Sequence variants of a minibinder against a DUF4131 domain-containing protein

The target is a DUF4131 domain-containing protein from Bacillales.

Target sequence: MFYQLLLCLSLLCSFSFPVHAQTDIGRVQVDPSPFSSLAELVKKCDLIVIGRVDSTHRAYPTGRTLPQGKIVNYTQRLQVKKAVKGTASRLLTVVSTGVEPLPDASSPLNLQYPGPLAEGNYLLFLRKVSGSQLYSTAGLWQGIYPIYQGKTIALSNLGFTELNQLSQEEAIRKITAISR

Starting binder sequence: MEEFVQALKLVTRFFLENIEEFSLDDLADELLLAIREERRRLKIDPEDALKAFQKVFTEFVTELVQNYPGFIQPRYFKRLAEIKEEGEEEAKKF

In silico complex, binder last:
Amino acid sequence: MFYQLLLCLSLLCSFSFPVHAQTDIGRVQVDPSPFSSLAELVKKCDLIVIGRVDSTHRAYPTGRTLPQGKIVNYTQRLQVKKAVKGTASRLLTVVSTGVEPLPDASSPLNLQYPGPLAEGNYLLFLRKVSGSQLYSTAGLWQGIYPIYQGKTIALSNLGFTELNQLSQEEAIRKITAISR
Amino acid sequence: MEEFVQALKLVTRFFLENIEEFSLDDLADELLLAIREERRRLKIDPEDALKAFQKVFTEFVTELVQNYPGFIQPRYFKRLAEIKEEGEEEAKKF
């Protein structure tokens, strides 16, 4: 009896210790690696949502620099309107990577450094950051689809054309069909 | 109506082809001028001019973001929204 209780307490102590370490957001790696297909992107993402990104963001320097400025991780609030894949709280924190000062709008840097996202509605492909409550964008612009005038926008030569100019309902149907 | 739409498309196309040389303020000036002058010349009904502008501008912003995603940054996307409102007001005059 006593030895059984001691072993249970030892196991409980081992499993009960919460991960309390704060995530160093500046050291979060937002993986830029492209996916070979929309099906692979859907398969590899933990969460696919339609939601609204807030205009507010926090900036966390990564310690890396470019000639054009500092590489920065941003956190932004995402109000989830619909979870297309996975289970989501109504409010998430999304991490993206950008450059400070912000590049000119026509700069090719914006293809590699999409953050921070403008306030607005998006279809987003997200992966959970291990040991945290954060989600990061997947595949850069392959996983980021602004919704403008009720339709998704897929970036030329980067986004999956299957997801271009879809309504919310069309996007949900297409992704759900792939997920089965 | 085809001439009106083409006049607006000429302005947006020129901006896209010369994107490093012109600002969104330049785009706004040229769009408002085109709306004002061509609607009067072609005697386009305000409701039709509004609808045509909205369609042309939506297609323009879509293409702009598709090719230059930096334009979704707050400082630019806010200005694009303002230009849309200004163009809508200009098209509705009379």

All structures and outcomes here come from computational prediction, and none has been measured.

Do the binder edits Pro74→Met and Arg75→Asn make the predicted association with the target less stable? No, stability is about the same. In the binder's fourth helix, Met74 rests against target Glu119, where proline rested against Ala118. Asn75 gives up arginine's faint contact with target Leu102 and Pro103. Trading one loop contact for its neighbour seems to matter little, and the starting sequence remains the working design.

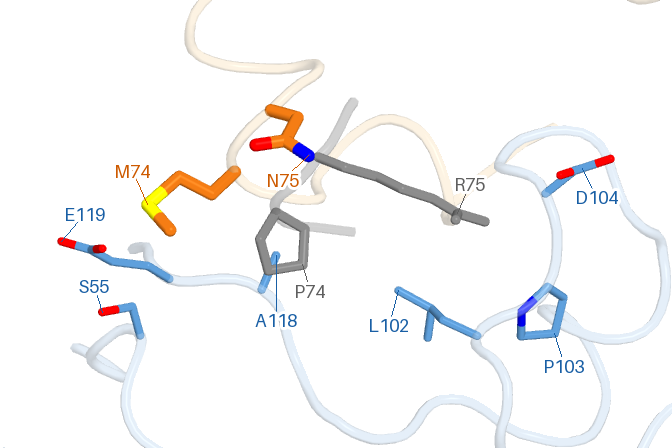
Pro74→Met and Arg75→Asn, with old side chains gray, new ones orange and target residues, including Leu102, Pro103, Ala118 and Glu119, blue. Each close-up shows one of several predicted models, with close polar atoms joined by dashes; the text goes by what most predictions agree on, which may be fewer bonds.

How do Val61→Arg and Ile72→Met alter the way the binder recognises the target? Predicted recognition worsens. Val61, in the binder's third helix, lies against target Tyr148, whereas arginine finds no lasting partner. In the following loop, Met72 keeps target Trp141 and Pro146, exchanges Tyr122 for Leu155 and adds a backbone hydrogen bond with Ala118. Replacing a compact nonpolar contact with a long, charged side chain is a plausible cost, though neither edit is tested alone.

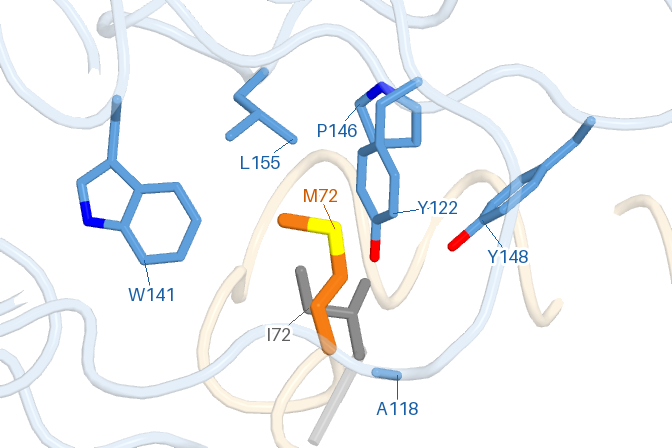
Ile72→Met among target Ala118, Tyr122, Trp141, Pro146 and Leu155.

Will Gly70→Glu let the binder engage the target more strongly? No, far less strongly, according to the prediction. The new loop glutamate meets target Ala105 and Asn110, which glycine only grazed, but binder Gln66, Tyr68 and Pro69 lose their respective contacts with target Asn164, Ser106 and Leu111. Glycine permits backbone angles and close approaches that other residues resist, so a side chain here probably distorts the loop.

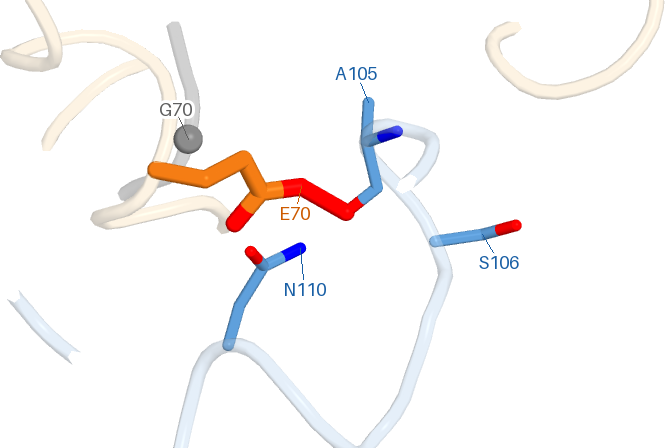
Gly70→Glu beside target Ala105, Ser106 and Asn110.

Does Thr58→Ile render the binder less effective at binding the target? No, it is predicted to be more effective. This third-helix position sits against target Tyr148 and Gln149 both before and after. Isoleucine keeps threonine's branched shape but is larger and wholly nonpolar, which may suit the tyrosine ring. This mutant becomes the working design.

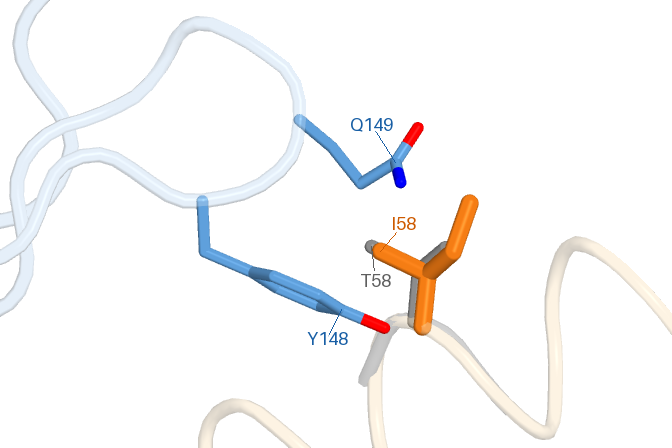
Thr58→Ile next to target Tyr148 and Gln149.

Does Phe77→Gln make the binder–target association less stable? Yes, the modelled association becomes less stable. Phe77, in the binder's fourth helix, presses against target Tyr148, while glutamine hardly reaches it. A flexible polar side chain is apparently a poor substitute for a broad aromatic surface, so the working design keeps phenylalanine.

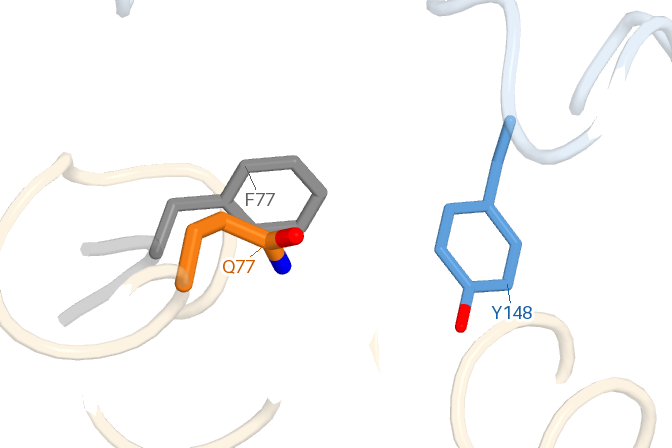
Phe77→Gln beside target Tyr148.

How do Ile44→Leu and Ile72→Leu change recognition of the target? Recognition is predicted to improve. Binder loop position 44 has no consistent target contact with either side chain. Leu72 keeps target Pro146, leaves Tyr122 for Trp141 and forms a backbone hydrogen bond with Ala118. Binder Gln73 also gains a hydrogen bond to the backbone of target Pro103, while binder Ile19 and Pro74 reach target Ser106 and Pro116, respectively. Leucine branches farther from the backbone and may seat the loop better, although an indirect effect from position 44 cannot be excluded. Both edits join Ile58 in the working design.

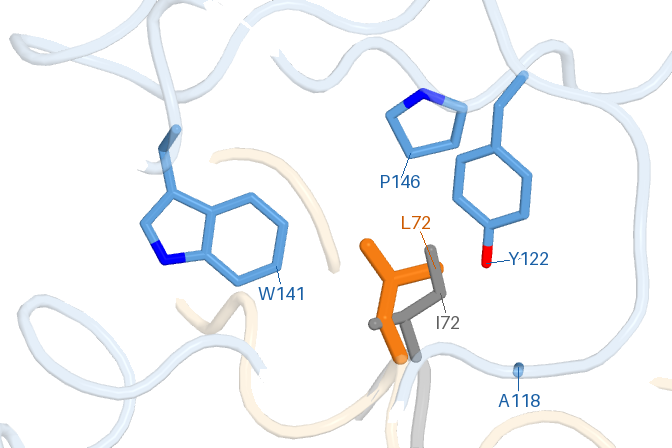
Ile72→Leu with target Ala118, Tyr122, Trp141 and Pro146.

Will Gln73→Arg and Tyr76→Ser let the binder engage the target more strongly? No, it is expected to engage about as strongly. Arg73 reproduces glutamine's contact with target Leu102 and its hydrogen bonds to Pro103 and Asn110, suggesting that either long polar side chain serves. The small Ser76 only brushes target Ala105, where tyrosine made firm contact. Binder Leu72 loses its backbone bond and Pro74 some of its packing, without evident cost. Neither edit is kept.

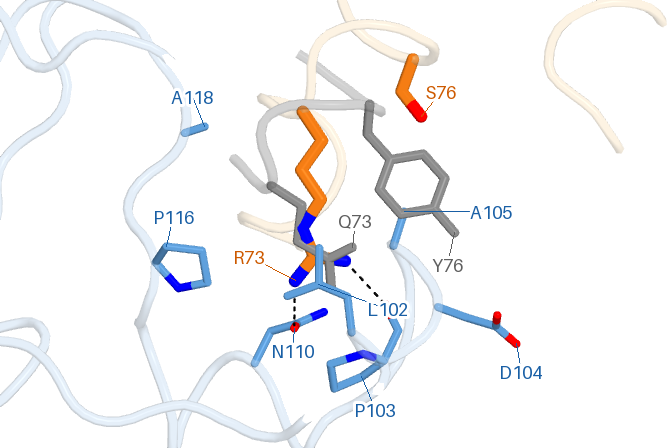
Gln73→Arg and Tyr76→Ser near target Leu102, Pro103, Ala105 and Asn110.

Does Lys84→Arg leave the binder less effective at binding? No, it is about equally effective in the prediction. Lysine, in the fourth helix, skims target Tyr148 and Gln149, and arginine forms a hydrogen bond to Gln149. Such a bond may gain little over the bonds both groups could make with water. The working design is unchanged.

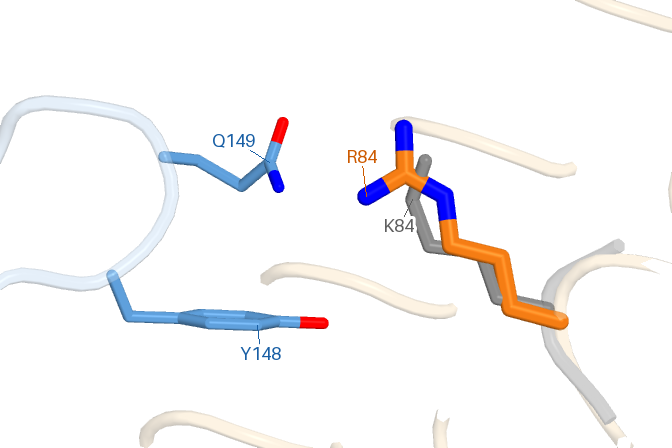
Lys84→Arg alongside target Tyr148 and Gln149.

Do Glu20→Ser and Phe71→Val destabilise the association? No, computed stability is about the same. Binder loop position 20 stays at the fringe of target Ser106, and the shorter Val71 retains only a trace of phenylalanine's contact with target Ala105. Hydrogen bonds from binder Asn67 to target Ser156, and from binder Arg75 to the target backbone at Leu102 and Pro103, also disappear. These contacts seem dispensable in this setting, but the mutant is not carried forward.

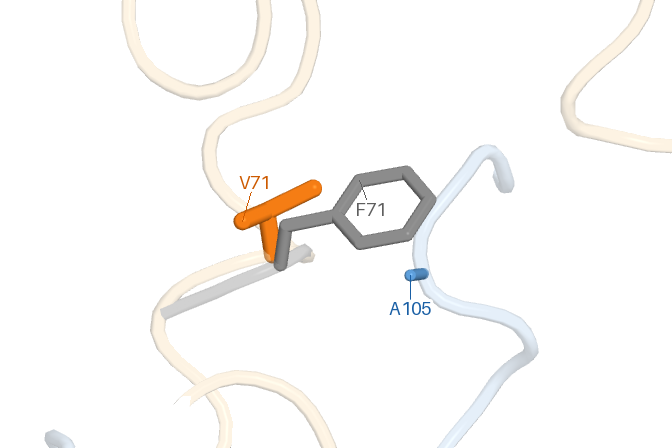
Phe71→Val next to target Ala105.

What do Leu72→Ile and Phe77→Ile do to recognition of the target? Predicted recognition becomes far worse. Ile72 shifts from target Trp141 back to Tyr122 and loses the backbone bond with Ala118. Ile77 holds neither target Ala118 nor Tyr148, both of which phenylalanine covered. Binder Ile58 also parts from target Tyr148, and binder Gln73 loses its hydrogen bonds. The earlier mutants suggest that both edits could contribute, but their shares cannot be separated.

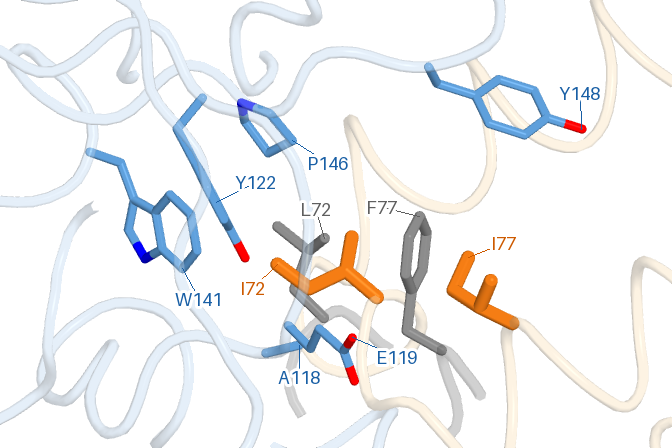
Leu72→Ile and Phe77→Ile among target Ala118, Tyr122, Trp141, Pro146 and Tyr148.

Will Val65→Ile and Pro69→Tyr give the binder a stronger hold on the target? No, the modelled hold is far weaker. Position 65, in the third helix, meets target Ile153 either way. Tyr69 keeps proline's target partners, Leu111, Trp141 and Leu155, and adds Asn110 and Leu158. However, binder Ile19 and Tyr68 leave target Ser106, and binder Gln66 loses its hydrogen bond to target Asn164 while gaining another to Ser156. A bulky ring in place of a rigid proline may reshape the loop, though the extra bulk at position 65 could also matter.

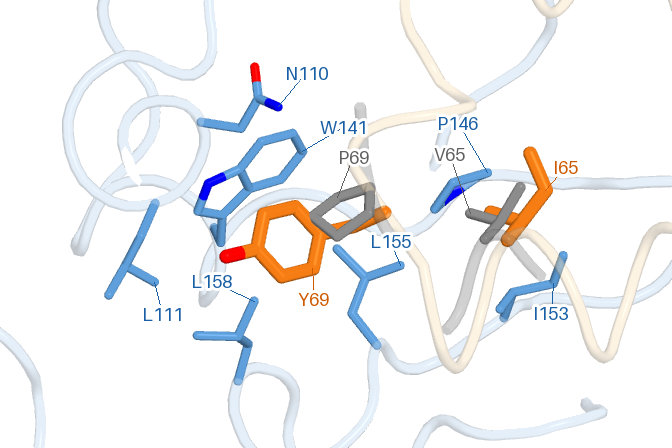
Val65→Ile and Pro69→Tyr with target Asn110, Leu111, Trp141, Ile153, Leu155 and Leu158.

Do Ile58→Thr and Lys84→Arg render the binder less effective at binding the target? No, it is predicted to be more effective. The restored Thr58 still lies against target Tyr148 and Gln149. Arg84 now hydrogen-bonds to that tyrosine and rests against the glutamine, both of which lysine only skimmed. Arginine made little difference alongside Ile58, and isoleucine was preferred in an earlier design with Lys84, so the positions appear to depend on each other. Perhaps the smaller threonine lets arginine settle differently. This mutant becomes the working design, retaining Leu44 and Leu72.

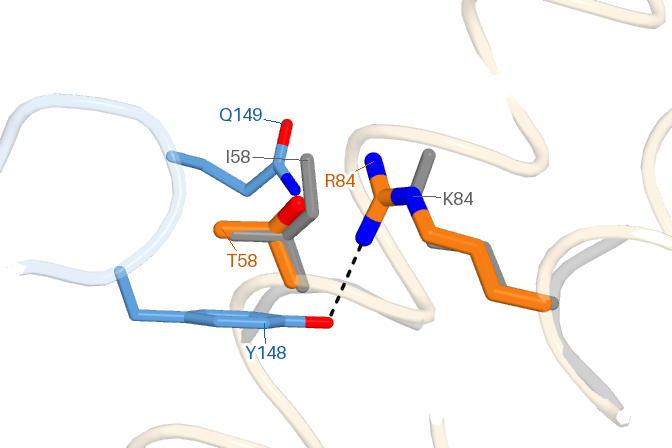
Ile58→Thr and Lys84→Arg around target Tyr148 and Gln149.

Do Glu20→Gln and Pro74→Asp make the association less stable? Yes, its predicted stability falls. Binder position 20 remains in marginal contact with target Ser106. Pro74 lay along target Pro116, Leu117 and Ala118, and of these aspartate keeps only Ala118. It hydrogen-bonds to the backbone of target Glu119 but also brings its negative charge close to that glutamate. Since uncharged methionine was tolerated here in an earlier mutant, repulsion is a reasonable suspect, along with the lost packing.

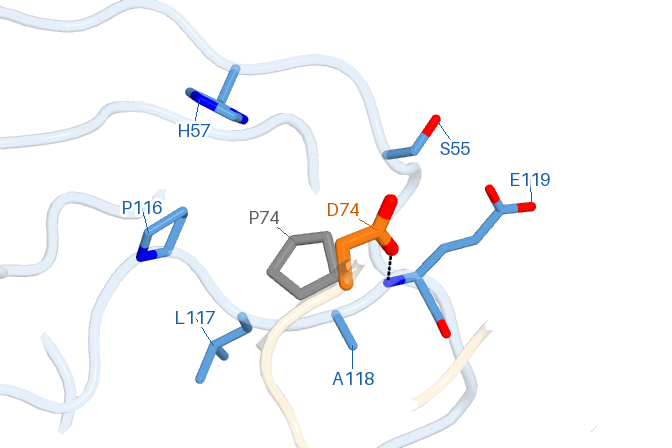
Pro74→Asp near target Pro116, Leu117, Ala118 and Glu119.

How do Gln54→Glu and Phe71→Tyr alter the way the binder recognises the target? Computed recognition is essentially unchanged. Position 54, in the third helix, has no regular target partner in either form. Tyr71 leans on target Ala105 as phenylalanine did, so its added hydroxyl appears to offer little. The working design stays as it is.

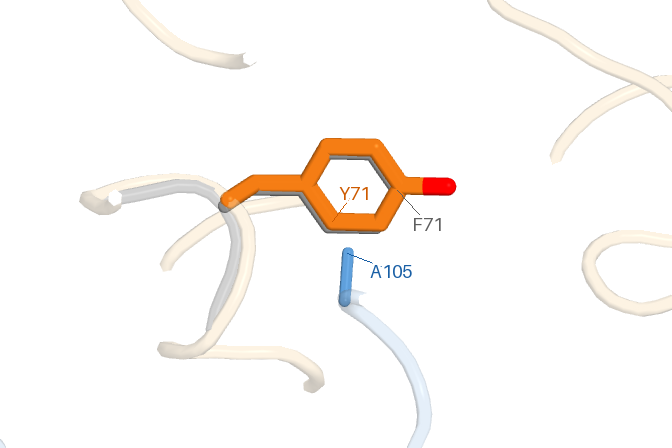
Phe71→Tyr beside target Ala105.

Will Tyr68→Ile and Phe71→Glu let the binder engage the target more strongly? No, predicted engagement is far weaker. In the working design, these aromatic loop residues lie against target Ser106 and Ala105, respectively. The mutant cannot be placed reliably on the target, so its contacts offer no explanation. Valine and tyrosine were tolerated at position 71, which points to the new charge, the loss of binder Tyr68 or the two changes together.

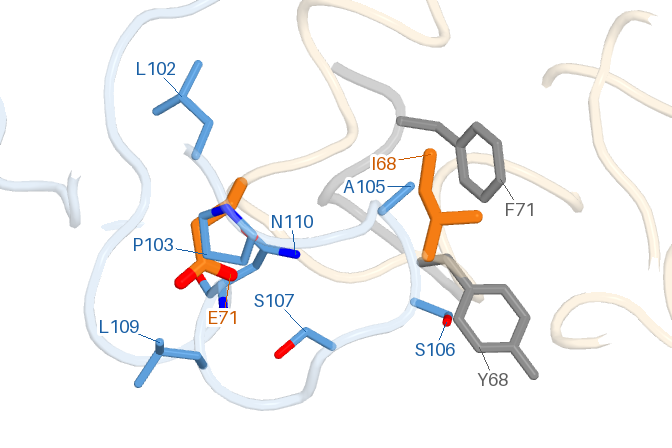
Tyr68→Ile and Phe71→Glu, with the mutant laid onto the working design's pose, near target Ala105, Ser106 and Asn110.

The best design overall carries Ile44→Leu, Ile72→Leu and Lys84→Arg, with the original threonine at position 58. It is predicted to bind far better than the starting design, and its interface is modelled with confidence.

Final binder sequence: MEEFVQALKLVTRFFLENIEEFSLDDLADELLLAIREERRRLKLDPEDALKAFQKVFTEFVTELVQNYPGFLQPRYFKRLAEIREEGEEEAKKF

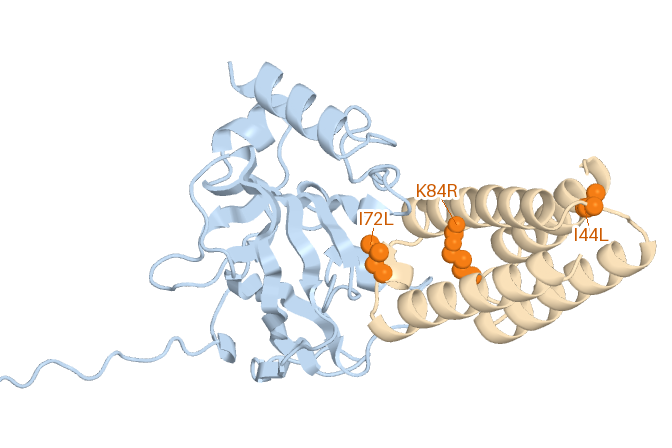
The whole final complex, with the target pale blue, the binder pale orange and the side chains that differ from the start as orange spheres.

The predictions favour a binder that meets this target with its third and fourth helices and the loop between them. Around target Tyr148 and Gln149, they favour compact, nonpolar Val61, aromatic Phe77 and the pairing of Thr58 with Arg84. Binder Thr62, Val65 and Gln66 cover target Ile153, with Gln66 also supplying hydrogen bonds. In the binder's loop, the preferred pattern is Tyr68, rigid Pro69, Gly70 with no side chain, Leu72 against target Trp141 and Pro146, and a long hydrogen-bond donor at position 73. Several of these preferences rest on paired edits or on modelled contacts alone.

Binder positions 20, 54, 75 and 76 appear more forgiving, as do 71 and 74 with the uncharged replacements tried. The predictions argue against a glutamate at 70 or loss of the ring at 77 and, less certainly, against bulk at 69, charge at 61 or 71, and an acidic residue beside target Glu119. Preserving the fit of the loop appears to matter more than adding contacts.